Designing a minibinder for hemolysin-coregulated protein

How can a small helical protein grip a surface made largely of strands and loops? This site on hemolysin-coregulated protein from Acidiphilium mixes oily side chains with polar groups, and a binder must make up for the water it displaces from the latter. Every structure and binding outcome here is computed, not measured.

Target sequence: MAIYMKYGSINGDVTTQGFENYIELASFQWGVGRGVSMQSGSKQGREASLPSLSEITITKEYDVASGDLLKEALSGNVQEVDIVFTRTGTGGSGAQQFMKVSMKDVILSGLSMSAGSDGKPMESLSLNYSQISFTNNPMKDDGTAGPQSVVNFNLGTMVMS

Starting binder, 63 residues forming two helices: SEEEIEEVLDQLEKMMEDMEEYMEEDEGIDEDEEEIERQFYNMFSQLYYIFRRMLEAIRRRNQ

Modelled complex:
Amino acid sequence: MAIYMKYGSINGDVTTQGFENYIELASFQWGVGRGVSMQSGSKQGREASLPSLSEITITKEYDVASGDLLKEALSGNVQEVDIVFTRTGTGGSGAQQFMKVSMKDVILSGLSMSAGSDGKPMESLSLNYSQISFTNNPMKDDGTAGPQSVVNFNLGTMVMS
Amino acid sequence: SEEEIEEVLDQLEKMMEDMEEYMEEDEGIDEDEEEIERQFYNMFSQLYYIFRRMLEAIRRRNQ
């Protein structure tokens, strides 16, 4: 339903209960790639290489956070970033998280803007991270949160082992 | 390390099992929510396959 982002301490304009000051996103893109093939050349095509987790790409409409995000992109500072996927709450007035993407040591590696004739500028952001975690929050039949599941990837320690 | 890969595989397996149960049991699930859950499930499945192959290669090398 809605995708919200908390980027360090940068304030967006989301007013949804539980997610105040988050940044509303229009899309989220994440995948796996193979950008590391040269290190495994000793046994061609036989070894499983470390996966190259892609940078996360998001899109959003231009909003109150856009200036601060531009500053962040130019600074190269690292931040913690959460992206939450929400559904309409059972009580009808809130949002319930059903998936959360948490990232550490995030650098905003790209920011671009485009505008169409329909008037609202769109921004595309690329996020580079060293750690990424996924939390799934299922809803039980009675509308209460079920047990959560978490998977954690620490790319730094996996590479160094 | 082998232990880190095993832990990730265990976490992925549990995540995918829980997601399968959620998507099968919840008739009231929003179409948009179901699509997002399915996309994440597919990506976790790809990662599971990749890490499993990595673990198998490491075990072959150590034996």

Each round makes one or more swaps in the reference, the best binder so far. Swapped residues belong to the binder, and their contact partners to the target.

Problem: Loop residue D26 grazes target M139, while M54 in the second helix rests on L50 and P51. What does D26Q/M54F do?

Solution: Predicted affinity increases, and the pair enters the reference. Q26 reaches target K140, and F54 spreads across A48, S49, L50 and P51, though binder Y22 loses its hydrogen bond to R87. Broader coverage of the target's loops may explain the gain, but neither swap can be credited alone.

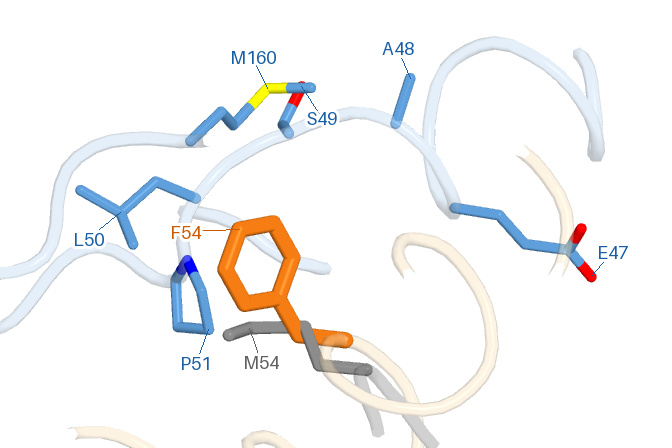
M54F beside target A48, S49, L50 and P51, with the old side chain gray, the new one orange and target residues blue. Dashes in these pictures mark polar contacts in a single prediction; the discussion ignores those that don't recur across predictions.

Problem: S1 lightly brushes the target's end around T157, and Q46 in the second helix skims V32. How does S1G/Q46I fare?

Solution: The pair is expected to help and is carried forward. G1 forms a backbone-to-backbone hydrogen bond with target T157, I46 still only skims V32, and binder E33 settles against R87. Glycine's flexibility may allow the new bond, although this round does not separate the swaps.

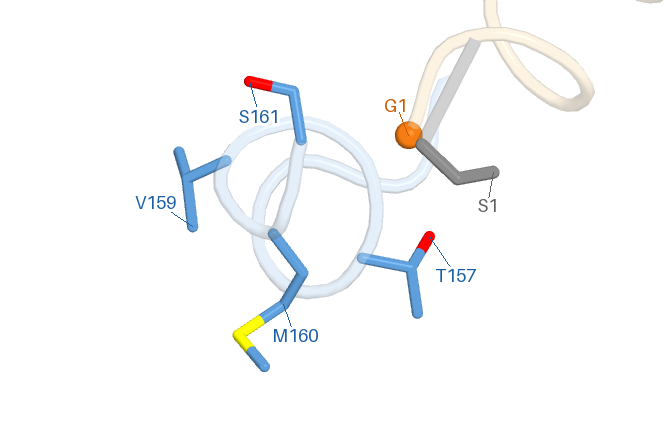
S1G near target T157, V159, M160 and S161.

Problem: E37 in the second helix lies against target F98 and hydrogen-bonds to N136. What follows from E37L?

Solution: Predicted binding is about the same, so the reference stands. Leucine keeps the F98 contact but cannot make the hydrogen bond. Small contact gains and losses elsewhere may balance out.

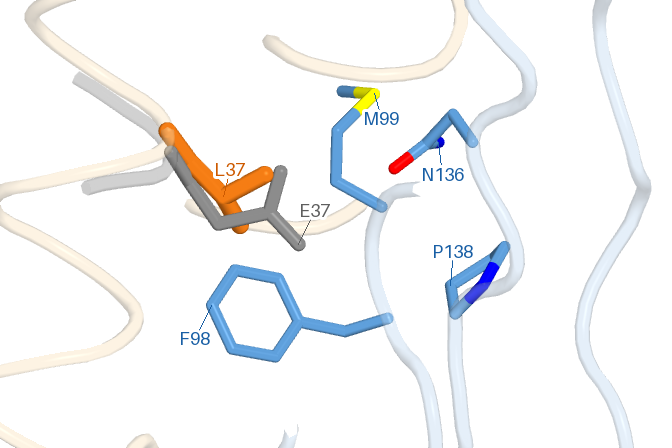
E37L near target F98, M99 and N136.

Problem: D32, early in the second helix, touches target M1. Does lengthening it with D32E matter?

Solution: Predicted affinity holds level, and D32 stays. E32 adds a hydrogen bond to the backbone of target M1, while binder E33 loses packing against R87. The new bond may be worth little more than the bond to water it replaces.

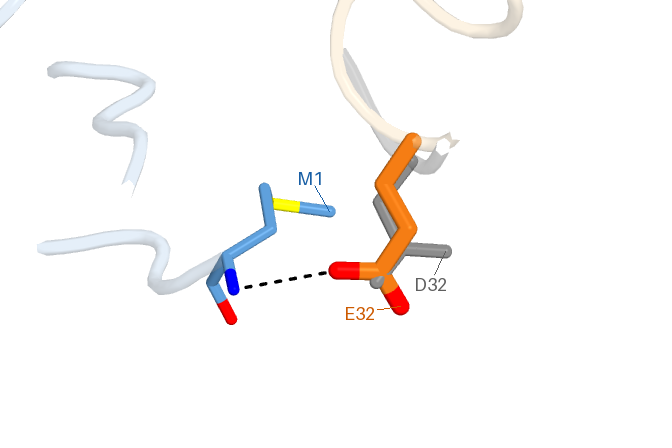
D32E beside target M1.

Problem: Y22 in the first helix covers target P138 and M139 and hydrogen-bonds to the M139 backbone. What happens with Y22Q?

Solution: The swap is predicted to diminish binding and is dropped. Q22 retains P138 and bonds to N136, but leaves M139, and binder Q26 loses its hold on K140 and D141. The tyrosine ring probably helps seat the binder along this whole loop.

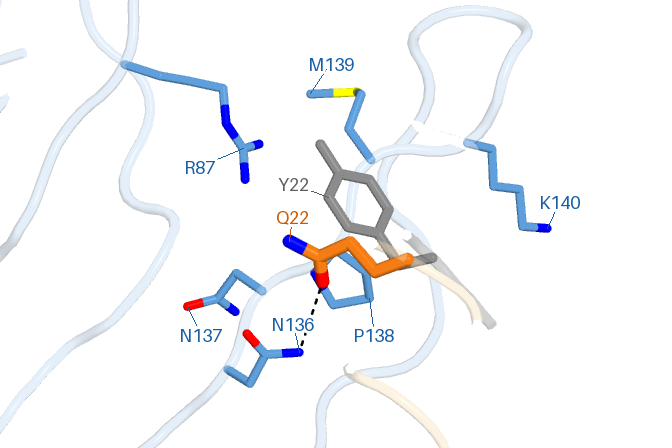
Y22Q with target N136, P138, M139 and K140.

Problem: L12 in the first helix meets target V151 and F153, and F40 in the second sits among F28, F85, M99 and F134. What does L12Y/F40D bring?

Solution: It brings a large predicted loss, and neither swap is kept. The variant cannot be placed reliably on the target, so its contacts are unknown. Burying a charged aspartate in an oily pocket is a likely cause, though the bulkier Y12 may contribute.

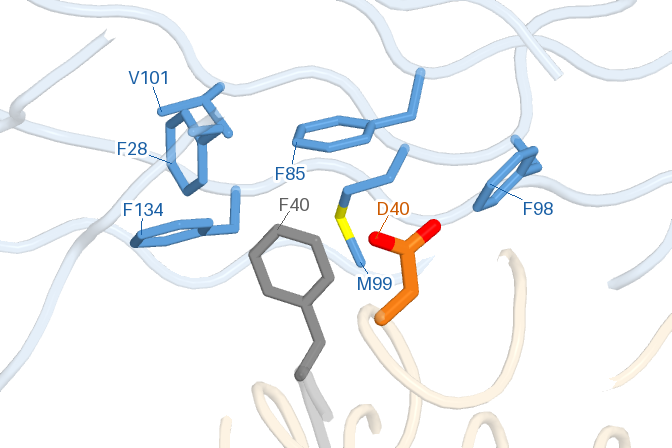
F40D, laid onto the earlier design's pose, among target F28, F85, M99 and F134.

Problem: V8 in the first helix touches target F153, while R61 near the binder's end has no steady partner. How does V8I/R61A compare?

Solution: Predicted binding is essentially unchanged, and the reference remains. I8 reaches target M158 as well as F153, and A61 has no lasting contact. The extra methyl group at position 8 seems tolerated, without evident benefit.

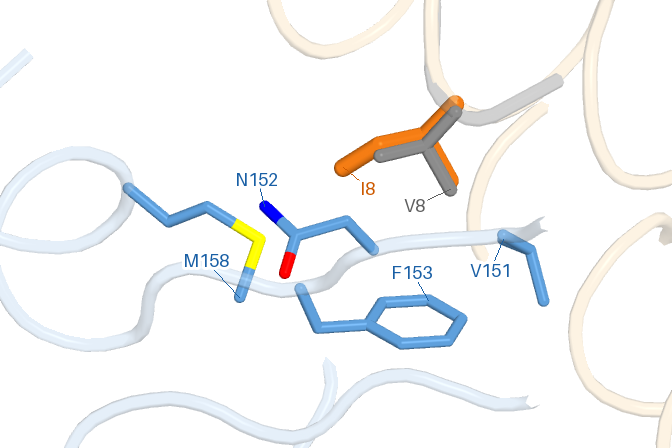
V8I near target F153 and M158.

Problem: M15 in the first helix stretches across target F134, N136, S149 and V150. What is the effect of M15V?

Solution: Predicted affinity decreases, so methionine stays. V15 contacts S149, V150 and V151 but misses F134 and N136, and binder E37 loses its bond to N136. Valine appears too short to span the neighboring strands.

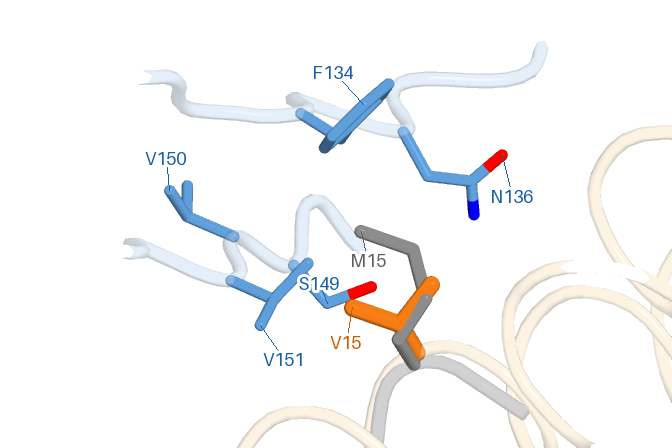
M15V with target F134, N136, S149, V150 and V151.

Problem: I50 in the second helix lies against target V32, R34 and P51. What comes of I50W?

Solution: This swap is predicted to boost binding and joins the reference. W50 keeps those partners and adds G33, while binder F40 gains V101 and binder L47 gains L53. The broad indole ring probably suits the exposed backbone around the target's glycine.

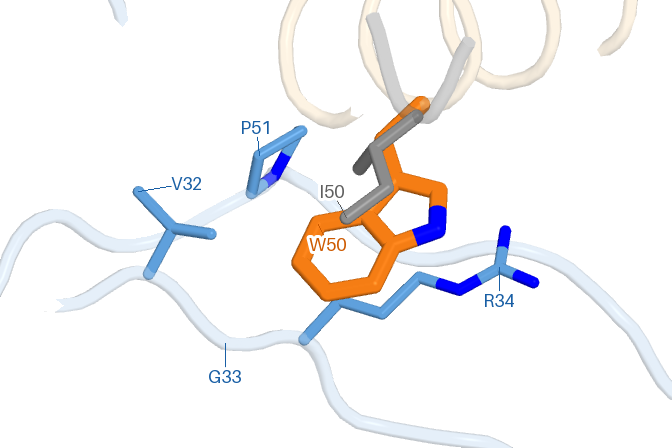
I50W against target V32, G33, R34 and P51.

Problem: L47, midway along the second helix, contacts target W30, V32, L53 and F153. How does L47F turn out?

Solution: Predicted affinity decreases sharply, and leucine is retained. F47 keeps the same partners and adds G31, while binder E4 loses its hydrogen bond to T157. These contacts hardly explain so large a loss; the rigid ring may fit the space poorly.

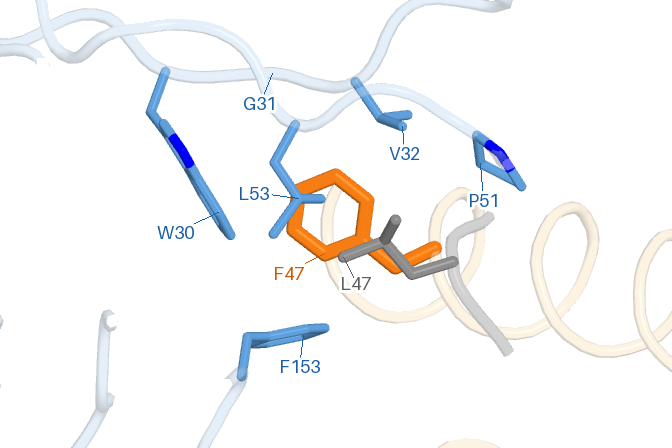
L47F among target W30, G31, V32, L53 and F153.

Problem: M19 in the first helix just reaches target M99 and N136, and M43 in the second lies along W30, G31 and V32. What does M19L/M43D change?

Solution: The pair is expected to hurt greatly and is discarded. L19 rests against N136, but D43 keeps only W30, and binder Y22, E27 and E37 lose interactions. A short, charged side chain on a nonpolar patch is a plausible culprit, though it is not tested alone.

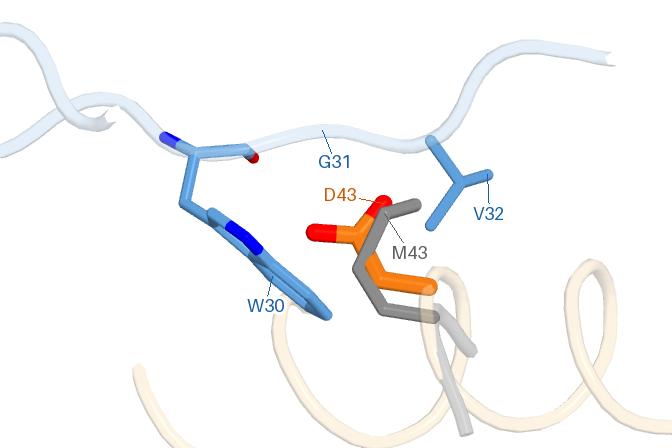
M43D beside target W30, G31 and V32.

Problem: In the current reference, F54 leans on target S49 and L50. What does adding a hydroxyl through F54Y do?

Solution: The prediction is roughly neutral, so F54 remains. Y54 also touches P51, but binder E4 loses its bond to T157 and binder F40 slips from V101. This loop seems to accept either ring.

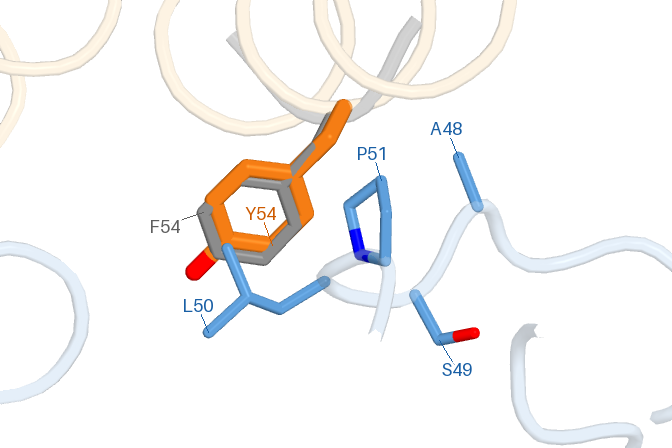
F54Y along target S49, L50 and P51.

Problem: V8 still sits against target F153. What happens in a round with V8L?

Solution: The result is a predicted loss, and valine stays. L8 still meets F153, but contacts shift elsewhere: the binder gains packing at target A48, while its Y22, E33 and F44 lose some. Since isoleucine appears tolerated, branching close to the backbone may fit best here.

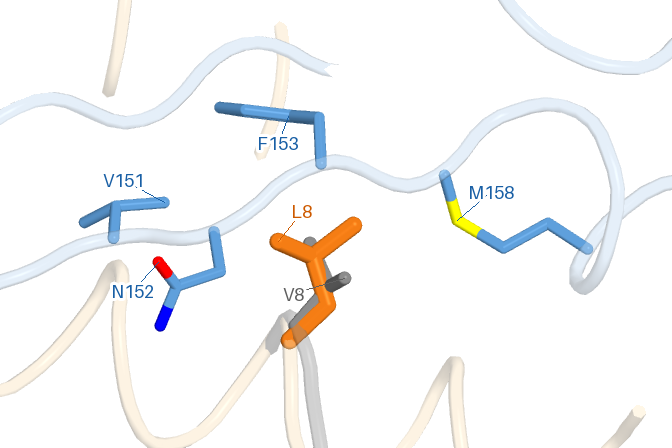
V8L near target V151, F153 and M158.

Problem: M15 bridges the target strands bearing F134 and S149, and F40 fills the pocket of F28, F85, M99, V101 and F134. How does M15S/F40I fare?

Solution: The pair is predicted to diminish binding and is set aside. S15 trades its packing for a hydrogen bond to S149, and I40 reaches only M99 and F134. Both smaller residues probably bury less oily surface, though their shares of the loss are unknown.

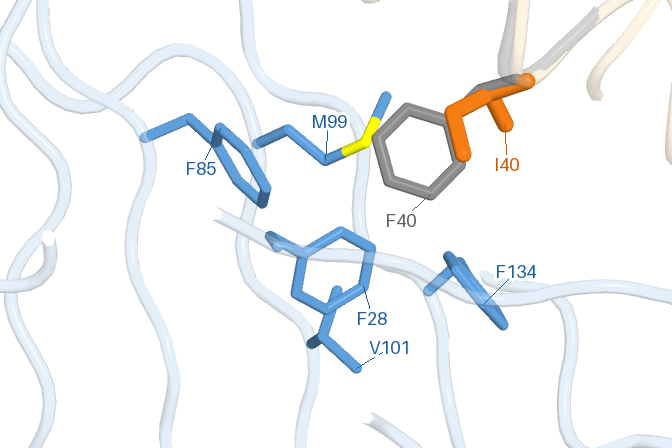
F40I among target F28, F85, M99, V101 and F134.

Problem: I36 in the second helix touches target M1, F85 and F98, while W50 covers V32, G33, R34 and P51. What follows from I36V/W50Q?

Solution: Predicted affinity decreases, and the reference holds. V36 keeps its partners, whereas Q50 retains only P51, and binder R53 comes near the likewise positive target R34. The contacts suggest that the missing indole matters more, without proving it.

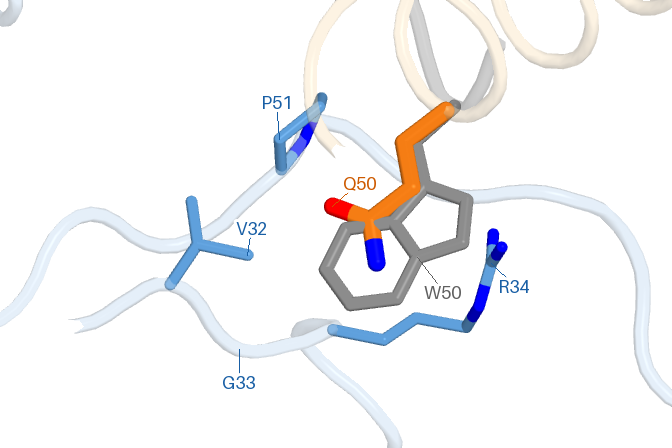
W50Q beside target V32, G33, R34 and P51.

Problem: Y22 rests on target P138 and M139, and W50 on V32 through R34 and P51. What does Y22Q/W50Q yield?

Solution: It is expected to hurt and is not adopted. Q22 holds only P138 and Q50 only P51, while binder Q26 and E27 lose their bonds to D141. The result agrees with Y22Q alone, so the cost of W50Q cannot be separated.

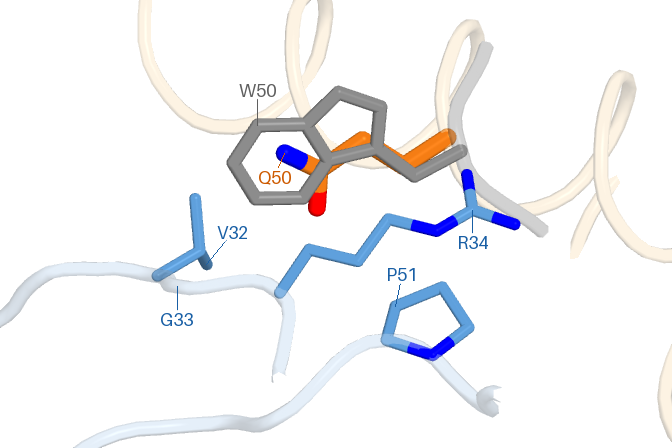
W50Q with target V32, G33, R34 and P51.

Problem: Starting from those same Y22 and W50 contacts, how does Y22T/W50Q compare with the reference?

Solution: This round also gives a predicted loss, and both rings stay. T22 touches only target P138 and Q50 only P51. Binder E37 exchanges its N136 bond for a salt bridge with R87, which apparently cannot make up for the reduced loop coverage.

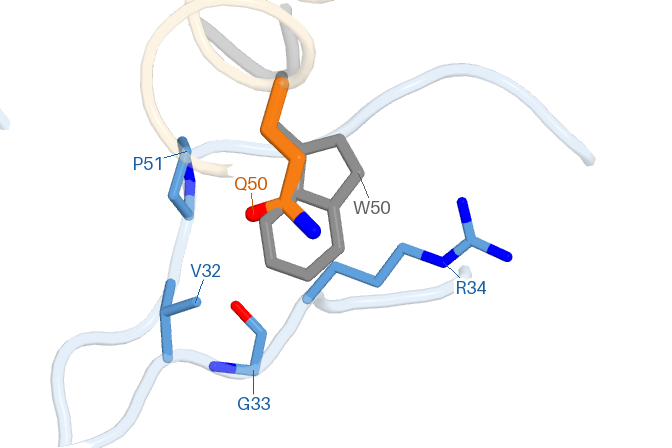
W50Q facing target V32, G33, R34 and P51.

Problem: G1 bonds to the backbone of target T157, and E33 in the second helix touches F98 and forms a salt bridge with R87. What does G1L/E33D do?

Solution: Predicted affinity decreases steeply, and both swaps are dropped. L1 meets M158 but gives up the backbone bond, D33 only grazes M1, R87 and F98, and the binder's loop loses its bonds to D141. Aspartate seems too short for the salt bridge, although either swap could drive the loss.

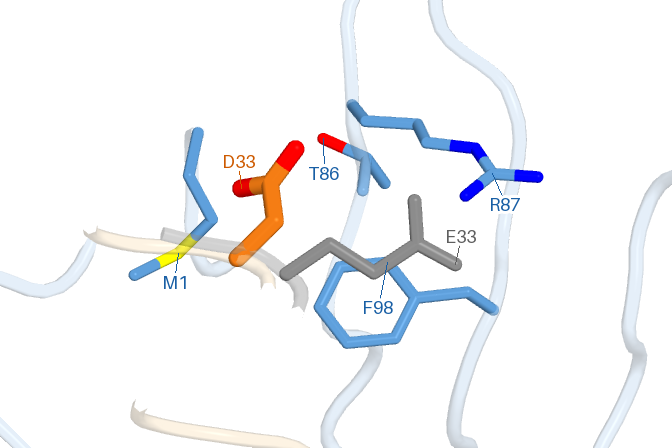
E33D near target M1, R87 and F98.

The best design overall carries S1G/D26Q/Q46I/I50W/M54F. Its interface is modelled with confidence, and it is predicted to bind far better than the start.

Final sequence: GEEEIEEVLDQLEKMMEDMEEYMEEQEGIDEDEEEIERQFYNMFSILYYWFRRFLEAIRRRNQ

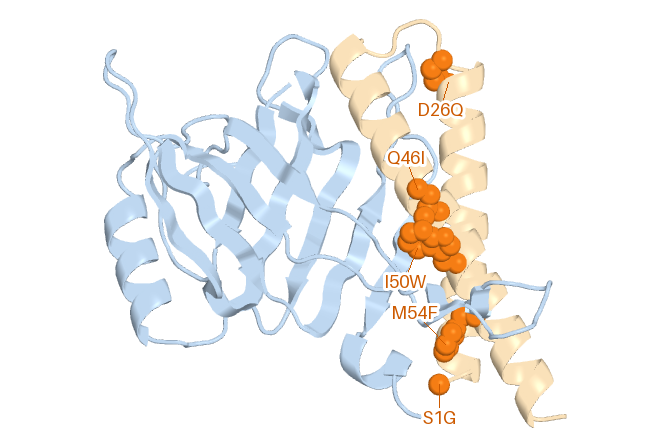
The final complex, with the target pale blue, the binder pale orange and side chains that differ from the start as orange spheres.

What does this target want from a binder? The predictions favor a closely fitted nonpolar core: phenylalanine at binder position 40 for the pocket around target F85 and F134, leucine at 47 beside W30, long methionines at 15 and 43, and valine or isoleucine at 8. Over the target's loops they favor aromatic rings, most clearly binder W50 and Y22, with phenylalanine or tyrosine at 54.

At the rim, the favored design has polar links from binder G1 to target T157, Q26 to D141 and E33 to R87. Support for these, as for positions 40 and 43, comes from paired swaps. Positions 32 and 37 appear more tolerant. The predictions argue against putting charge in the core, shortening side chains that bridge strands, replacing loop-covering rings with smaller polar residues, and assuming that added bulk will fit, especially at position 47.